# Residue replacements in a nanobody against At2g32645

The target was the B3 domain-containing protein At2g32645 from Arabidopsis thaliana.

Target sequence: MRNENGYNPKLISTRELFKSDLDKGKARLQVPFNQVKTPDFLTEDETRIIHENAMKIRDDGVPVNLVDPRMNKHALELRKWKMKGNWNYVFVKGWNDVLDANKSNSFKEKDVFPLWSFRSGTGKLCFALTPKIPATALLQENLAVAAMVLLLEVNLVRTKERELVFLYYHKKIHQATTTHNKCKVSWLY

Starting nanobody, numbered sequentially along the chain: QLQLVESGGGLVQAGGSMRLSCAASRNIITYSMGWHRQAPGKQRELVAKILLAKTDYADSVKGRFTISRDNTKNTVYLQMNSLKVEDTAVYYCAAWRVLSDYRYWGQGTQVTVSS

Here is the predicted structure of the unmutated complex.
Amino acid sequence: MRNENGYNPKLISTRELFKSDLDKGKARLQVPFNQVKTPDFLTEDETRIIHENAMKIRDDGVPVNLVDPRMNKHALELRKWKMKGNWNYVFVKGWNDVLDANKSNSFKEKDVFPLWSFRSGTGKLCFALTPKIPATALLQENLAVAAMVLLLEVNLVRTKERELVFLYYHKKIHQATTTHNKCKVSWLY
Amino acid sequence: QLQLVESGGGLVQAGGSMRLSCAASRNIITYSMGWHRQAPGKQRELVAKILLAKTDYADSVKGRFTISRDNTKNTVYLQMNSLKVEDTAVYYCAAWRVLSDYRYWGQGTQVTVSS
């Protein structure tokens, strides 16, 4: 069975990149638990695997795919680490490849790259870092538009659903132009 | 099953221009489409890709090459300007879905840039 459409997109985080996320010596992306907007993105088994890894019961976390802002797919591993008394999700075993693939787009400290989770057609846990947005564009309406762009860019919709998403996207651009809110949508392209 | 057929290659002088075409056997709207090249003794490298309206380029060709698509003709183009001898390679059209490990490849077209 071939199903290349992803499903069930969830916004995980709109937090700024940490300076340490850009340090290739640390080789990981971190997401603090208190910044996770949709904590139910994991299955029960995945939650157990991540916990057992954190408790040193198993050697591996959950294998994941991450789609970067340039639409490259990377294999990473999701774990959790306790840092300064607080739990964080961490993406390891490939984060430096993501940094290298995106040097020309300049990941910078304090840039906001919304992080989404979704499932591949086979049920594999996947993530997308969507394109950089200014902090002032984090309103709920802008996040809904970003979800629609994610659906288009990572092939989450079937062909006929694309018409509906395209019409909604076109309407949002028209509204932003009319109200001079170009910053709300200009980062989509 | 998706079939890709490249055309438009040939011999061109340095500083010249050339346009490659890639015709697909079916609708390509849901595919990432791209051009790769393989020079003698080198690994195949991605040159340009397009998904919907979003394009991306290898640093070595930015500003000189332009990828575009015509979904009504199921065709992808690579406009190559300011060609250099270093651009000499076999150019391959490719199609893939972002989440799939499969890539469909054309048979390739030779581009030779003479000094």

All structures and effects on binding described here were computed, and none was measured in an experiment.

## S32V

The first design replaced the binder's Ser32, a CDR1 residue with no consistent target contact, with valine. With S32V, the binder was predicted to bind more tightly than the starting design, and the replacement was kept.

The binder shifted on the target, and the Val32 backbone formed a hydrogen bond to target Glu153. Binder Lys49 and Lys54 settled against target Met71 and binder Leu52 against target Val149, while binder Thr30 left target Arg162 and binder Arg97 lost its salt bridge to target Glu4. Since the new bond used the backbone, valine may have helped by influencing loop shape.

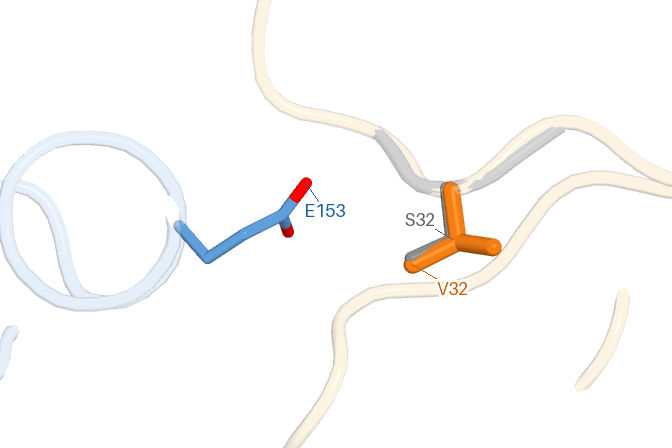
S32V near target Glu153, with the old binder overlaid on the new pose, the old side chain in gray, the new one in orange and the target in blue. These views use one predicted model apiece and draw its polar contacts as dashes; only those that persist from model to model count as bonds in the text.

## L51I

Binder Leu51, in CDR2, lay against target Met71, Val149 and Glu153 and was replaced with isoleucine. Compared with the best design so far, L51I produced looser predicted binding and was dropped.

Ile51 retained only the Glu153 contact, and binder Lys49 no longer rested on target Met71. Isoleucine branches closer to the backbone than leucine, so it probably fitted this nonpolar patch less well despite being similarly hydrophobic.

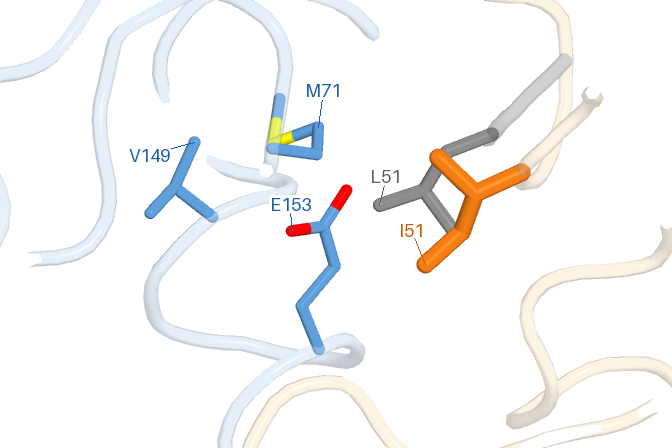
L51I with target Met71, Val149 and Glu153.

## I29L

Leucine replaced binder Ile29, which sat in CDR1 without a stable target contact. With I29L, the modelled binder appeared to bind about as tightly as the best design so far, so Ile29 stayed.

Leu29 only grazed target Leu152. Binder Arg97 gained polar contacts while CDR2 lost some packing, and position 29 itself was probably too peripheral for the change in shape to matter.

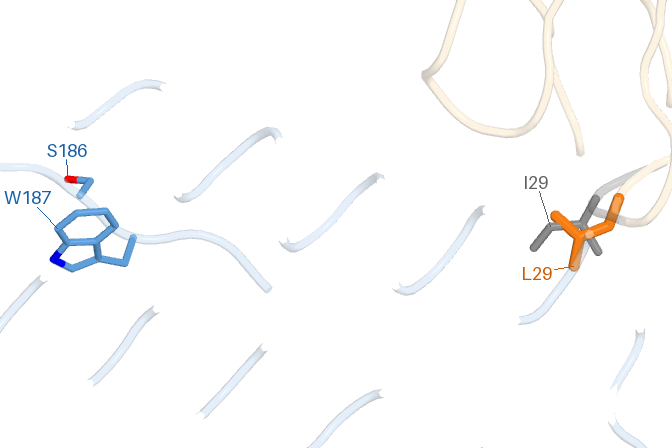
I29L with target Ser186 and Trp187.

## R97Y

Binder Arg97, in CDR3, brushed target Glu4 and Glu153 before its replacement with tyrosine. Under R97Y, predicted affinity fell far below that of the best design so far, and arginine was retained.

The binder could no longer be placed reliably on the target. The faint original contacts did not explain so large a loss, although a positive charge near those glutamates may have helped to orient the loop.

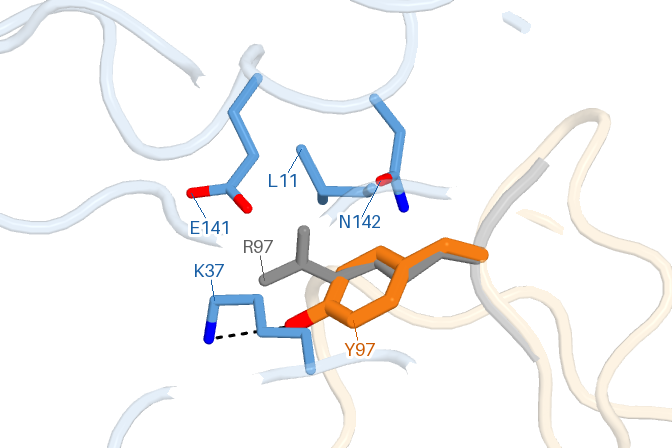
R97Y with target Leu11, Lys37, Glu141 and Asn142, the old binder overlaid on the new pose.

## L51K

This design put lysine in place of binder Leu51, which contacted target Met71, Val149 and Glu153. The predicted outcome for engagement of the target was a large loss against the best design so far, and Leu51 stayed.

No dependable binding arrangement emerged. Burying a charge beside methionine and valine was probably too costly, even with a glutamate nearby. Together with L51I, this suggested a need for both leucine's shape and its nonpolar character.

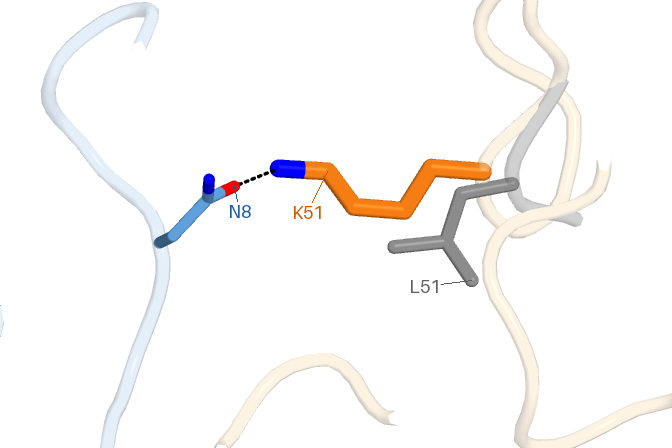
L51K with target Asn8, the old binder overlaid on the new pose.

## A53R

Binder Ala53, in CDR2, made only glancing contact with target Val145 and was replaced with arginine. The A53R change slightly helped predicted binding relative to the best design so far and was carried forward with S32V.

Arg53 found no lasting partner, while binder Leu51 lost contact with target Glu153 and binder Leu52 with target Val149. The contacts did not account for the small gain.

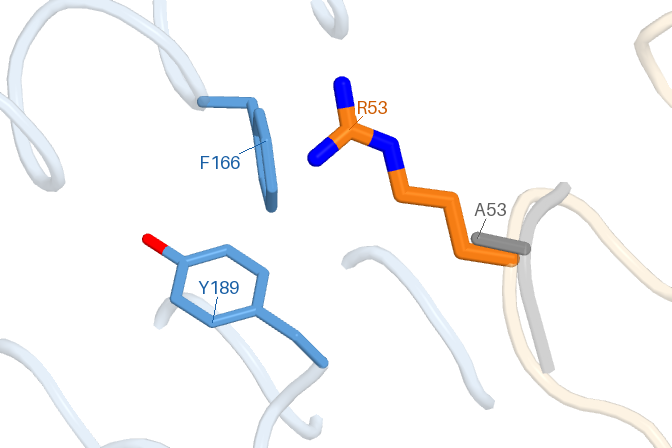
A53R with target Phe166 and Tyr189, the old binder overlaid on the new pose.

## V98S

Serine replaced binder Val98, a CDR3 residue that rested on target Val67. The V98S binder was predicted to bind far more loosely than the best design so far and was set aside.

Its position on the target became uncertain. Serine is smaller than valine and polar, so the replacement probably removed a hydrophobic contact that held CDR3 in place.

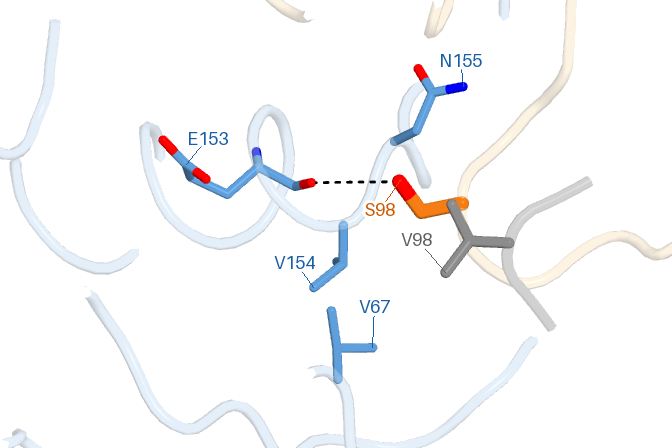
V98S with target Val67, Glu153, Val154 and Asn155.

## T30R

Binder Thr30, in CDR1, only just reached target Asn155 and was replaced with arginine. Compared with the best design so far, T30R produced tighter predicted binding, and it joined S32V and A53R.

Arg30 formed hydrogen bonds to target Asn5 and Asn155 and lay against target Leu152. Its length probably let the guanidinium group reach polar partners while the side chain also covered nonpolar surface.

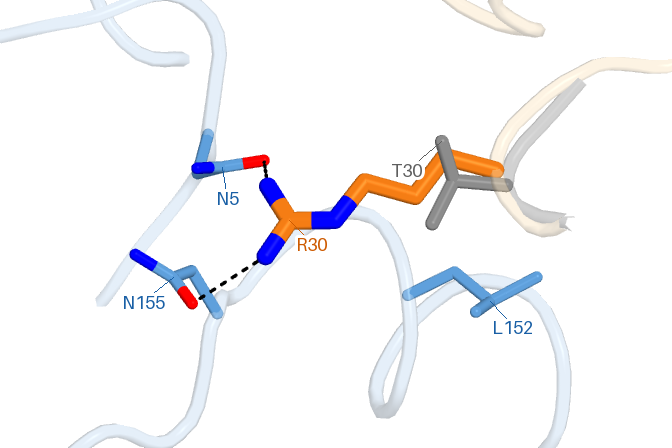
T30R with target Asn5, Leu152 and Asn155, the old binder overlaid on the new pose.

## K49F

Phenylalanine replaced binder Lys49, a CDR2 residue that rested on target Met71 and formed hydrogen bonds to target Asn72 and the backbone of target Arg70 and Met71. With K49F, the modelled binder appeared to bind far less tightly than the best design so far, so lysine stayed.

The prediction gave no trustworthy placement for the binder. A phenyl ring cannot donate the hydrogen bonds of lysine's amino group, and its bulk may also have crowded the site.

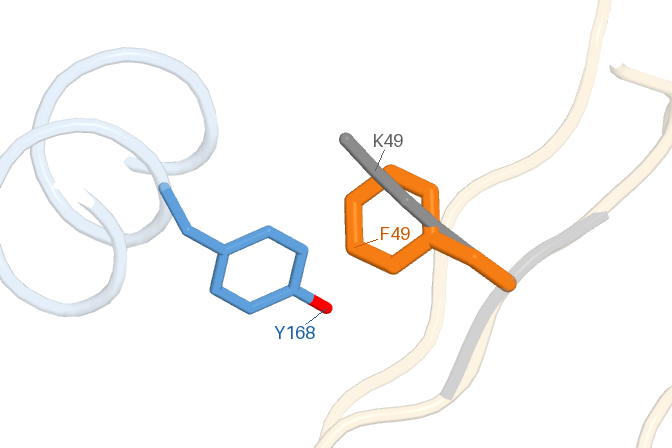
K49F with target Tyr168, the old binder overlaid on the new pose.

## I29L alongside Arg30 and Arg53

Binder Ile29, which by now lightly touched target Leu152, was again replaced with leucine. Under I29L, predicted affinity hardly moved from that of the best design so far, and the replacement was not kept.

Leu29 made the same marginal contact, again suggesting a minor role for this position. Binder Arg53 gained a salt bridge to target Glu141, perhaps offsetting losses that included the bond from binder Arg30 to target Asn5.

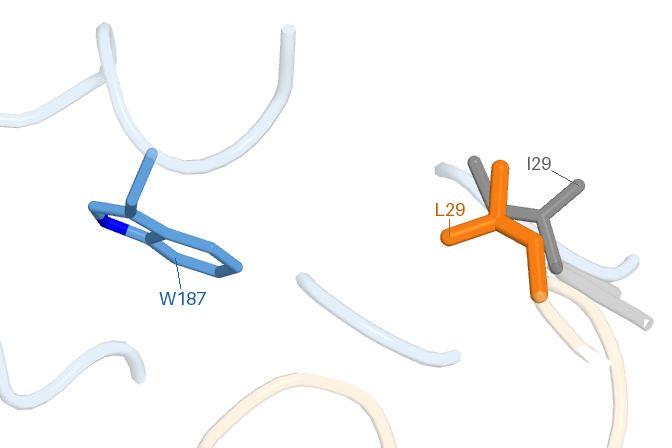
I29L with target Trp187.

## K54A

Binder Lys54, in CDR2, lay along target Met71, Val145 and Met148 and was shortened to alanine. The computed outcome was essentially no change in binding from the best design so far, and Lys54 was retained.

Ala54 still touched both methionines, though not Val145. Neither lysine's charge nor its full length seemed necessary here.

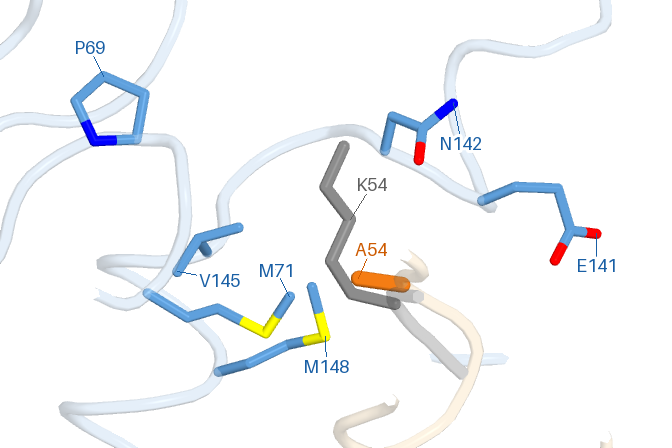
K54A with target Pro69, Met71, Glu141, Asn142, Val145 and Met148.

## D101N

Asparagine replaced binder Asp101, which formed a salt bridge from CDR3 to target Lys73. The D101N change probably hurt predicted binding relative to the best design so far and was dropped.

Asn101 still reached Lys73, but through a hydrogen bond. The two side chains are nearly the same size, so the missing negative charge was a plausible cause, although contacts elsewhere changed too.

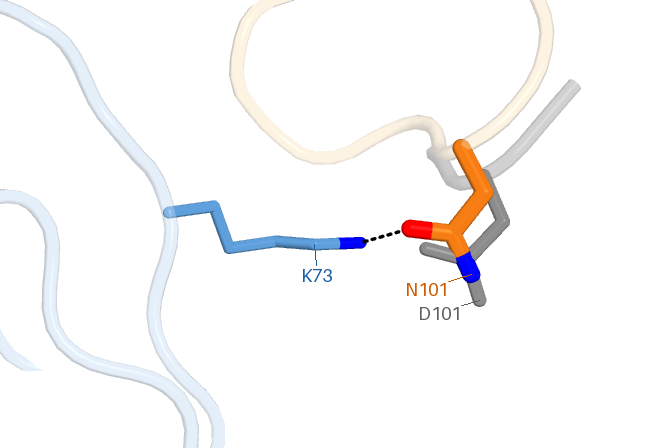
D101N with target Lys73.

## R30Q

Binder Arg30, which bonded to target Asn5 and Asn155 and covered target Leu152, was replaced with glutamine. In the prediction, this design probably bound more loosely than the best design so far, and arginine stayed.

The binder moved, with Gln30 keeping the Asn5 bond but trading Asn155 and Leu152 for target Arg162 and the backbone of target Val157. Binder Leu51, Leu52 and Lys54 each lost a nonpolar contact. The shorter, neutral side chain may have favored an orientation that suited CDR2 less well.

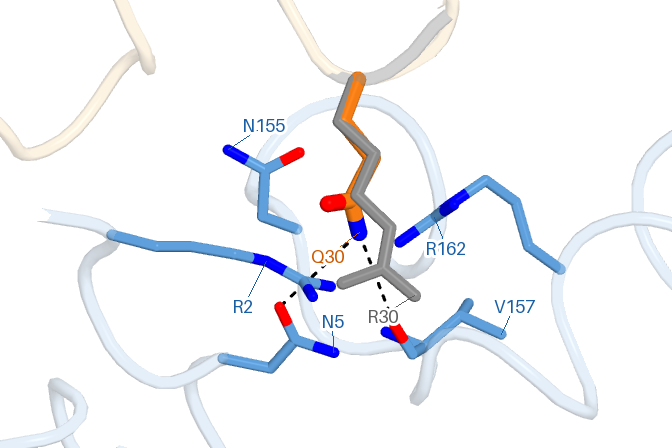
R30Q with target Arg2, Asn5, Asn155, Val157 and Arg162, the old binder overlaid on the new pose.

## R53I

Isoleucine replaced binder Arg53, which at this stage skimmed target Glu141, Met148 and Trp187. Compared with the best design so far, R53I produced roughly equivalent predicted binding and was not adopted.

Ile53 lay against target Gln140 and Glu141, while binder Arg30 lost its bond to target Asn5. The similar results for two such different side chains suggested a tolerant position that did not depend on charge.

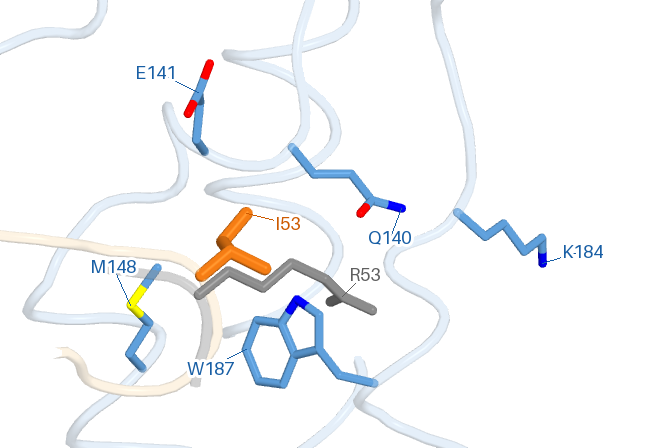
R53I with target Gln140, Glu141, Met148, Lys184 and Trp187.

## K54Y

This design put tyrosine in place of binder Lys54, which contacted target Met71, Val145 and Met148. With K54Y, the modelled binder appeared to bind about as tightly as the best design so far, so lysine remained.

Tyr54 preserved those contacts and added a hydrogen bond to the backbone of target Pro69. That bond may merely have replaced one to water. As with alanine, the size and charge of this side chain seemed to matter little.

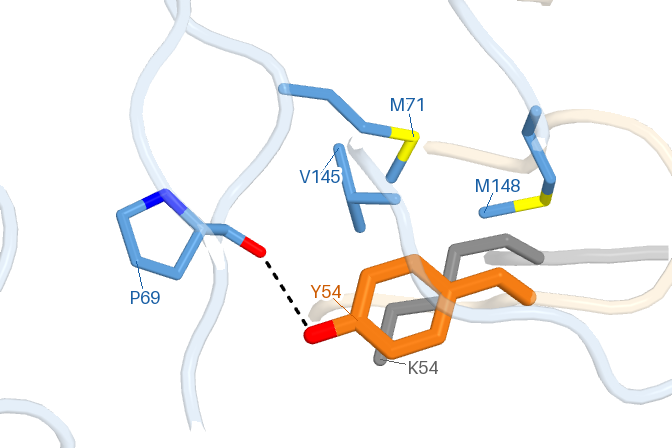
K54Y with target Pro69, Met71, Val145 and Met148.

## L52Q

Binder Leu52, in CDR2, sat among target Met148, Leu152, Trp187 and Leu188 and was replaced with glutamine. Under L52Q, predicted affinity probably moved downward from the best design so far, and leucine was kept.

The binder shifted, and Gln52 lay against target Glu153 instead of the hydrophobic cluster. Binder Lys54 also lost target Val145 and Met148. A polar amide was likely a poor match for the surface that leucine had covered.

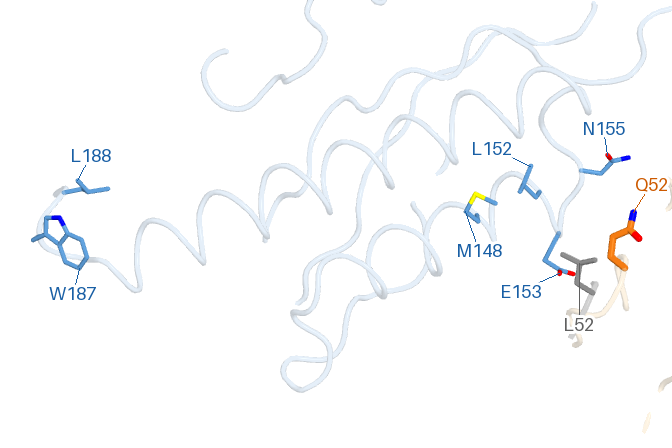
L52Q with target Met148, Leu152, Glu153, Asn155, Trp187 and Leu188.

## The final design and what the predictions favored

The best design overall carried S32V, A53R and T30R. It was predicted to bind far better than the starting nanobody, with moderate confidence in the modelled interface.

Final sequence: QLQLVESGGGLVQAGGSMRLSCAASRNIIRYVMGWHRQAPGKQRELVAKILLRKTDYADSVKGRFTISRDNTKNTVYLQMNSLKVEDTAVYYCAAWRVLSDYRYWGQGTQVTVSS

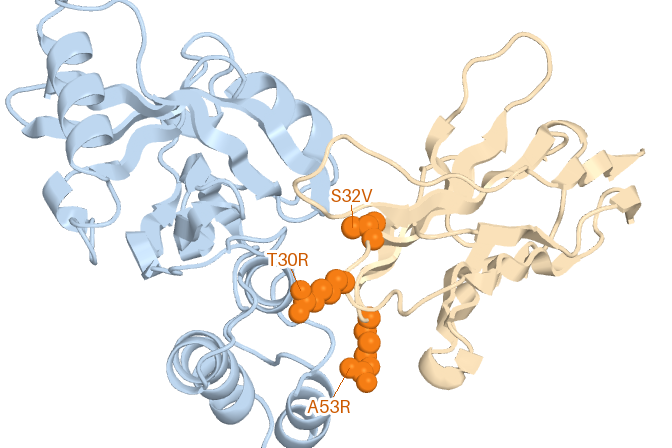
The whole final complex, with the target in pale blue, the binder in pale orange and the side chains that differ from the start as orange spheres.

The predictions favored a nonpolar core, with binder Leu51 on target Met71 and Leu152, binder Val98 on target Val67, and probably binder Leu52 among the target's helical residues Met148, Leu152, Trp187 and Leu188. Binder Leu99 also contacted target Phe118 and its neighbors, but was never varied.

Around that core, they favored charged side chains with matching partners: binder Lys49 bonding to target Arg70 through Asn72, binder Arg30 reaching target Asn5 and Asn155, binder Arg97 pairing with target Glu153, and probably binder Asp101 pairing with target Lys73. Valine was preferred to serine at binder position 32, while positions 29, 53 and 54 tolerated the replacements tried.

In the binder, the predictions weighed most heavily against aromatic rings at 49 or 97, lysine at 51 and serine at 98. They also disfavored isoleucine at 51 and, less certainly, neutral amides at 30, 52 and 101.